A cysteine, the only one in the binding site, sits on a helix among polar and hydrophobic neighbors. It belongs to the target, a phosphoribosyltransferase domain-containing protein from Methanocalculus, and an 80-residue minibinder lays its third helix across it.

Target sequence: MWMMLKDLVERIKRDASVDEDGLIQMQGFIHHLADTNLLQNCGCALAEIFRHYQPTKILTAEVSGILAALPAGIELDIPVLIARKELPKTMQGLEIHEKARSRTKGTETSLFILTEHIREHDRILIIDDVLARGETASALIRLARRSGAAVVGVGVLVEKRYEAGRARIEPEIPVHALCTIISVEDGVIRFADDM

Starting binder: MTSFEVEAFIQELVEVTDDIDVLEEILKKVREAIRRLEASAREGGGSSPRDRQKFIDELYPVAAQVRIQILKAERRERRS

Folding the sequences together gives this model.
Amino acid sequence: MWMMLKDLVERIKRDASVDEDGLIQMQGFIHHLADTNLLQNCGCALAEIFRHYQPTKILTAEVSGILAALPAGIELDIPVLIARKELPKTMQGLEIHEKARSRTKGTETSLFILTEHIREHDRILIIDDVLARGETASALIRLARRSGAAVVGVGVLVEKRYEAGRARIEPEIPVHALCTIISVEDGVIRFADDM
Amino acid sequence: MTSFEVEAFIQELVEVTDDIDVLEEILKKVREAIRRLEASAREGGGSSPRDRQKFIDELYPVAAQVRIQILKAERRERRS
């Protein structure tokens, strides 16, 4: 079992909140006001976890996934490919897309990449900020595989273990999370290391 | 060596020095150890594949913590 990143876990304990719908709110240090030192630490941790898999490119989705992926890419000295939610019409025919569905909200998002940005010899590391049900990660995996590239791992800042996204990905593809939340009950966040 | 023992060992090392050059040398050696373990996994000599993976998994937290301590030391220098 991977040891969680103390800096991230402590920040979530201190500053995260749970809204009326049971959703974990981290906008004050990740999603709206980004704590750059914390995100740099997170990216460096993901970089060290995955360095030996020899990734050639990180694949992430806009917007919040960029916050984790970019510092990791800087540390690994590899590019970050950003799947976009839409592309200009001038790029029609140059792209592929996959759909990611939110079961909580019933919404569906298309994620697009240009086929010229990923090659058959690429070793793709997928990075996102949160692993919930695994819909985004699964869509990114399909994008990479349709391009002929290998997927060497999935790294996230926060895993909501109770949403079981990991099970859709492992054991075929290794999954690492810097913080694992095992439950949210009555506004209380419980972490794997609390045991 | 468990992950708790590795973390405690790194804490002791960091408390002895926050010299960035020393920490960078430590990080280099930990990364080299990981690479050597990965290389030996292709050859059946030495430790079993499961034992090598266990040591590699214990070394990744060490590399991450040392790298983060370097970052923290650099930030302190900028503030002084």

All structures here are computed, and every effect reflects a prediction model's assessment of the interface rather than a measurement. Each mutant is built on and compared with the current lead, initially the starting binder.

A64R, in the binder's third helix, makes predicted binding much weaker. The alanine rests against target A45 and E48, whereas the arginine mutant cannot be placed reliably. There is probably too little room for a long, charged side chain.

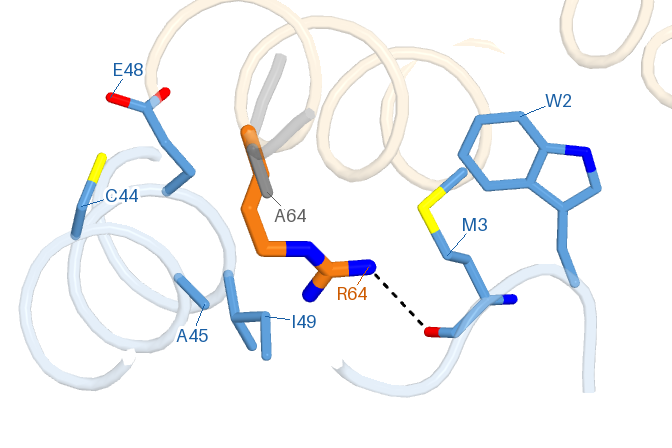
A64R near target C44, A45, E48 and I49, with the old side chain gray, the new one orange and target residues blue. The close-ups each come from a single predicted structure, whose polar contacts are dashed; only those that persist from model to model count as bonds in the text.

With I68T, one turn along, predicted affinity decreases. The isoleucine lies against target N41, and with threonine the binding mode becomes uncertain. Both side chains are beta-branched, so the loss of nonpolar surface is a likely cause.

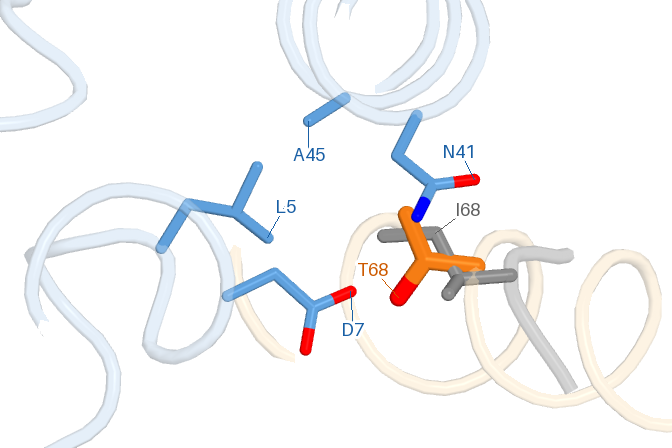
I68T beside target L5, D7, N41 and A45.

R75E comes out far behind in the prediction. Near the end of the third helix, the arginine hydrogen-bonds to target Q40, N41 and the backbone of N37. Glutamate is shorter and cannot donate such bonds, which may explain why no dependable complex emerges.

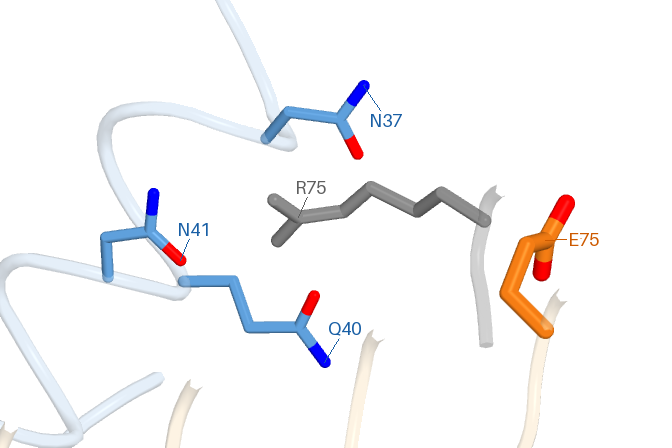
R75E with target N37, Q40 and N41.

E38N, in the second helix, increases predicted affinity and joins the current lead. Both side chains touch target H52, so the contacts do not explain why removing the charge helps.

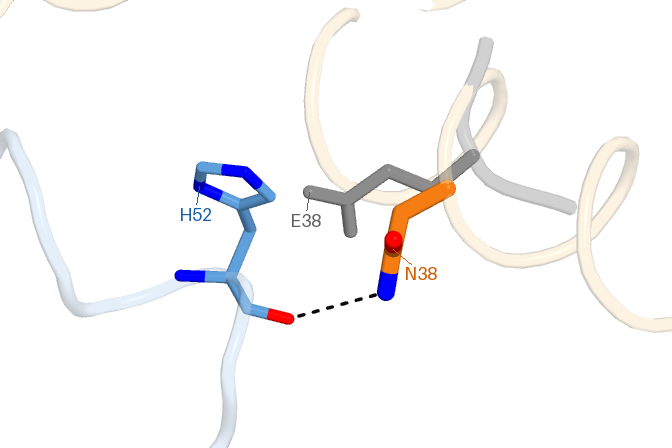
E38N next to target H52.

R79Q leaves predicted binding about the same and is not kept. Neither residue at this C-terminal position makes lasting contact with the target.

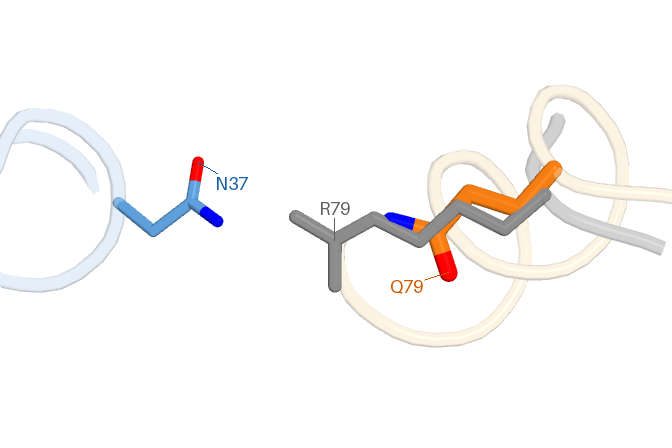
R79Q and target N37.

P61W is favored by the calculation and is carried forward. In the current lead, this third-helix proline touches target W2. Tryptophan instead spreads across target M3, M4, I49, A177 and L178 and hydrogen-bonds to H176. Binder D57, Y60 and R67 gain contacts too, although R31 loses its salt bridge to target E75 and N38 leaves target H52. The indole seems to fill a hydrophobic patch, and replacing proline may also steady the helix.

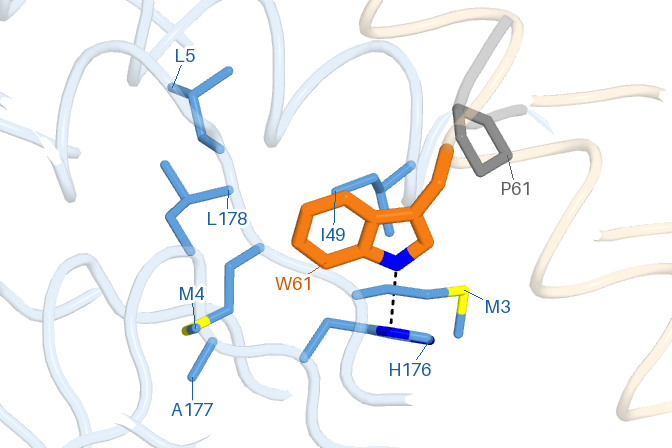
P61W among target M3, M4, I49, H176, A177 and L178.

For D57W/I68L/L71I/R75Y, predicted affinity decreases sharply. Binder positions 57 and 68 keep their partners, but I71 holds only target C44, losing Q40, and Y75 makes none of the arginine's hydrogen bonds. The salt bridge from binder K72 to target D7 also disappears. Losing R75 is a plausible cause, given R75E, but these mutations cannot be separated.

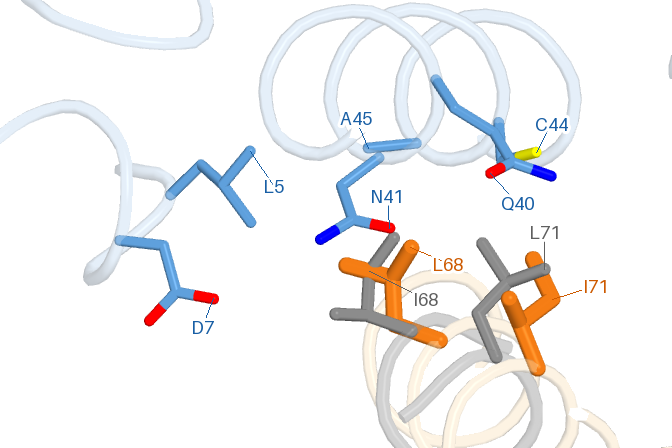
I68L and L71I facing target Q40, N41, C44 and A45.

I68W is strongly disfavored by the calculation. The indole reaches target N37 and Q40 as well as N41, but the binder shifts, breaking the links from its W61 to target H176 and from its K72 to target D7. Extra bulk here appears to gain local contact at the expense of the overall fit.

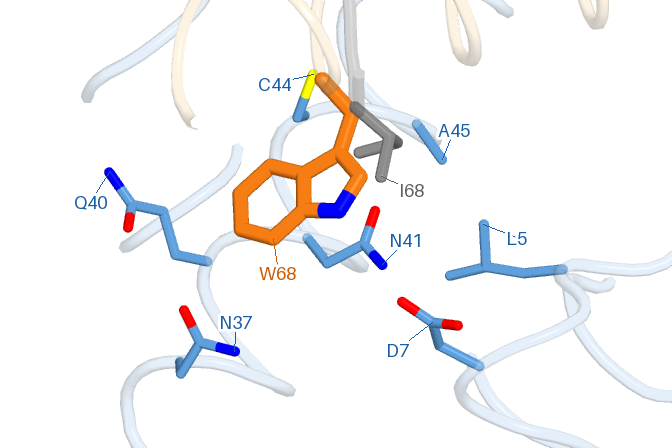
I68W surrounded by target L5, D7, N37, Q40 and N41.

E58Q comes out level in the prediction, and the current lead stands. Either side chain leans on target M3, a contact that apparently needs no charge.

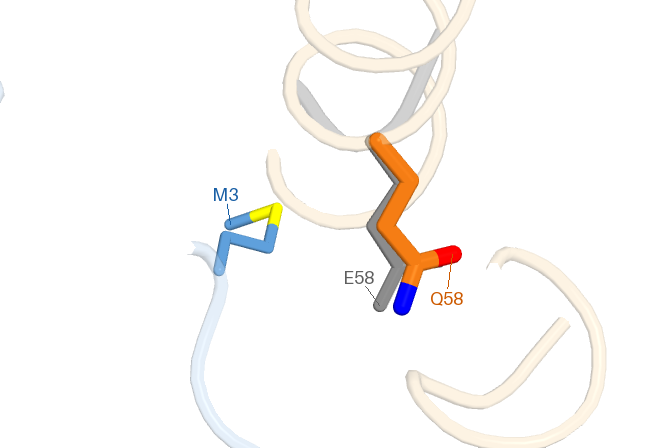
E58Q beside target M3.

E7Q has essentially no effect on predicted affinity and is dropped. This first-helix position touches target M3 in the starting design, but has no stable partner in the current lead or the mutant.

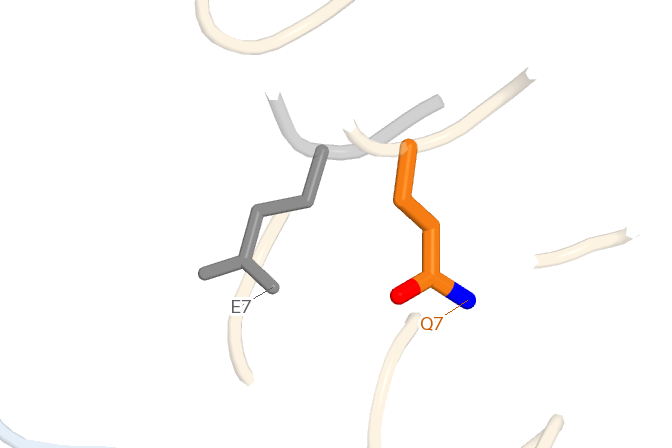
E7Q, with no target residue close enough to draw.

Predicted binding is far weaker with A64G. Alanine's methyl group sits on target A45, while glycine only grazes C44 and E48, and binder Y60 loses target I49 and Y53. Glycine probably leaves a gap and loosens the helix. Together with A64R, this suggests a small space that still needs filling.

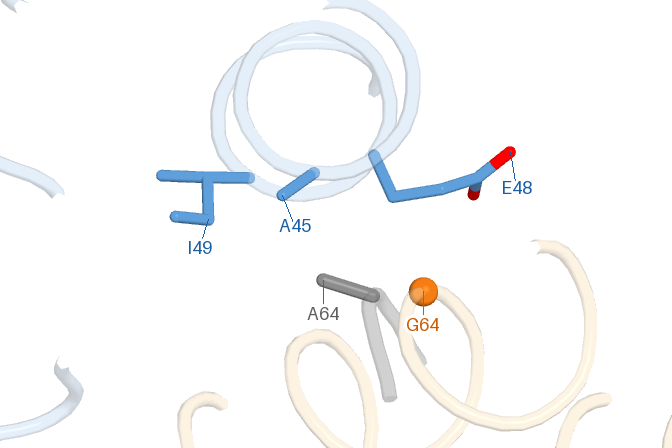
A64G opposite target A45, E48 and I49.

D57N makes no real difference to the prediction, so aspartate stays. The acid and its similarly shaped amide both rest on target H176.

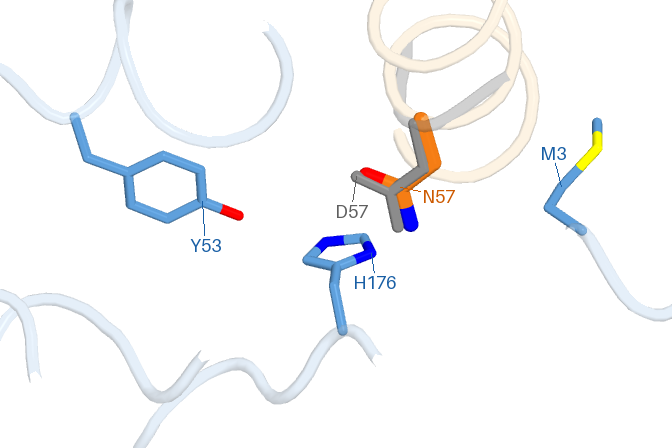
D57N near target M3, Y53 and H176.

F4V/I34N/E58N/L71Q falls far behind in the prediction. Binder V4 still touches target M1, but N34 lets go of target H52, N58 scarcely reaches target M3, and Q71 keeps target Q40 while losing C44. Making two hydrophobic contact residues polar may be the cost, though neither change is tested alone.

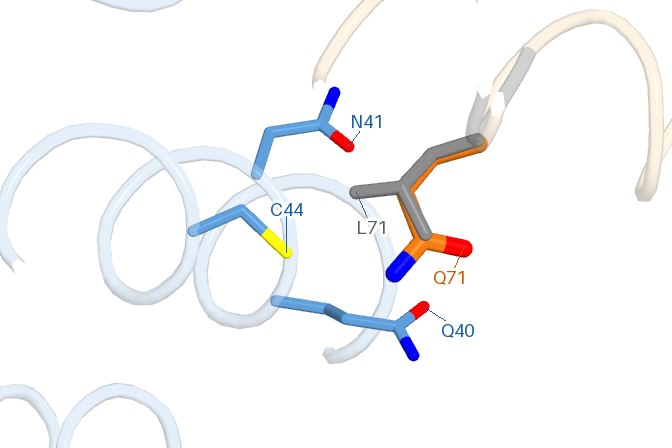
L71Q with target Q40, N41 and C44.

Q53A/A63V/I68V/K72N gives stronger predicted binding and becomes the current lead. Binder A53 gives up only a marginal contact, V63 meets target E48 more fully than alanine does, and V68 adds target L5 while keeping N41. Binder N72 trades the salt bridge with target D7 for hydrogen bonds to D7 and N41. Elsewhere, binder D57 gains hydrogen bonds to target H52 and Y53, while second-helix R31 and I34 disengage. The third helix seems to seat better, with the credit belonging to the set.

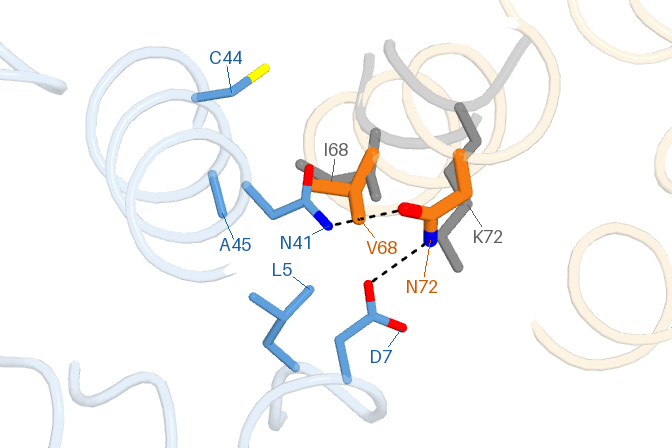
I68V and K72N near target L5, D7 and N41.

With D57Y/W61P/Q65V/R75Y, predicted affinity decreases greatly, and the model finds no convincing arrangement. The mutations remove the W61 indole and the side chains that hydrogen-bond to target H52, Y53, the M4 backbone and the region around N41. Losing anchors all along the helix probably accounts for the result.

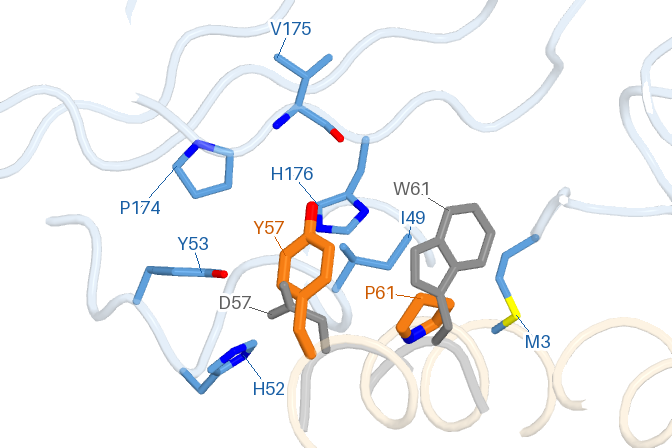
W61P and D57Y laid onto the earlier design's pose, near target M3, I49, H52, Y53 and H176.

The calculation heavily disfavors F4M/Y60N/W61Y/V68L, whose placement is uncertain. In the current lead, F4 has no regular partner, Y60 touches target H52, W61 covers the hydrophobic patch, and V68 meets target L5 and N41. Smaller side chains at 60 and 61 may cover too little, and leucine may fit poorly at 68, but their shares are unknown.

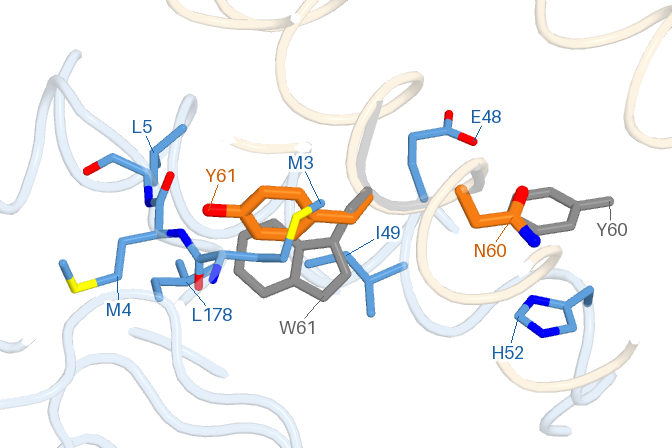
W61Y and Y60N laid onto the earlier design's pose, with target M3, M4, I49, H52 and L178.

Q11A/E58P/Q65M/R67Q weakens predicted binding. Binder positions 11 and 58 have little or no target contact before or after, though proline could strain the helix. Binder M65 touches target M3 but gives up the hydrogen bond to the M4 backbone. Binder Q67 stays against target C44 and E48 without arginine's salt bridges to E48 and E75. These polar losses may both contribute.

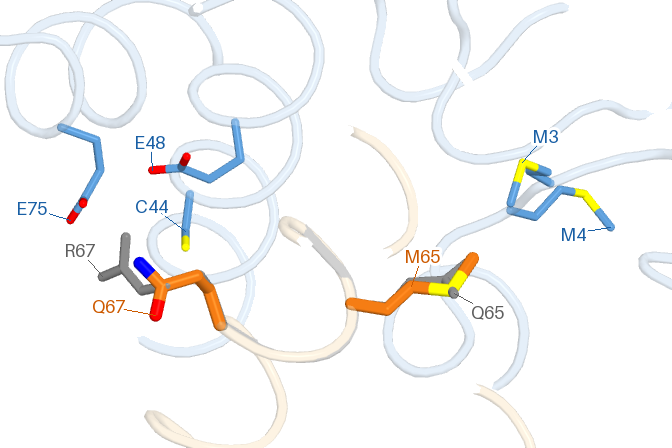
R67Q and Q65M with target M3, M4, C44, E48 and E75.

F4V/E58Y/A64S/N72R comes out behind in the prediction. Binder position 4 remains unengaged and Y58 settles on target M3. Binder S64 keeps target A45 but loses I49, and R72 replaces asparagine's hydrogen bonds with a salt bridge to target D7. Binder W61 also exchanges target H176 for bonds to the M3 and M4 backbone. A hydroxyl may suit the tight space at 64 poorly, though this mutant does not isolate it.

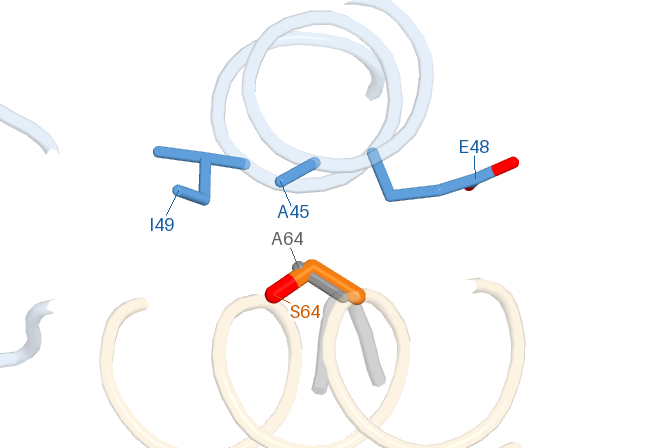
A64S facing target A45, E48 and I49.

The best design overall carries E38N/Q53A/P61W/A63V/I68V/K72N. Its predicted binding is far stronger than that of the starting binder, and its interface is modelled with confidence.

Final binder: MTSFEVEAFIQELVEVTDDIDVLEEILKKVREAIRRLNASAREGGGSSPRDRAKFIDELYWVVAQVRVQILNAERRERRS

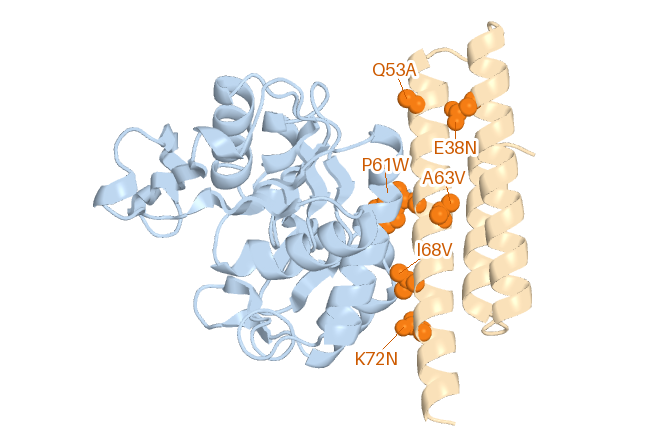
The whole final complex, with the target pale blue, the binder pale orange and side chains that differ from the start as orange spheres.

Against this target, the predictions favor an interface carried by the binder's third helix. Its nonpolar contacts call for tryptophan at 61, on the patch around target M4, I49 and L178, and alanine at 64, against target A45. A compact hydrophobic residue, valine or isoleucine, suits 68. Valine at 63 and leucine at 71, the latter on target C44, are supported only by combined mutations.

Among polar contacts, the clearest predicted preference is arginine at 75, donating hydrogen bonds to target N37, Q40 and N41. The favored design also pairs R67 with target E48 and E75, Q65 with the target's M4 backbone, and N72 with target D7 and N41. Asparagine is preferred to glutamate at binder position 38, for no evident structural reason. The calculations disfavor arginine or glycine at 64, threonine or tryptophan at 68, charge reversal at 75, and combinations that remove W61 or R75.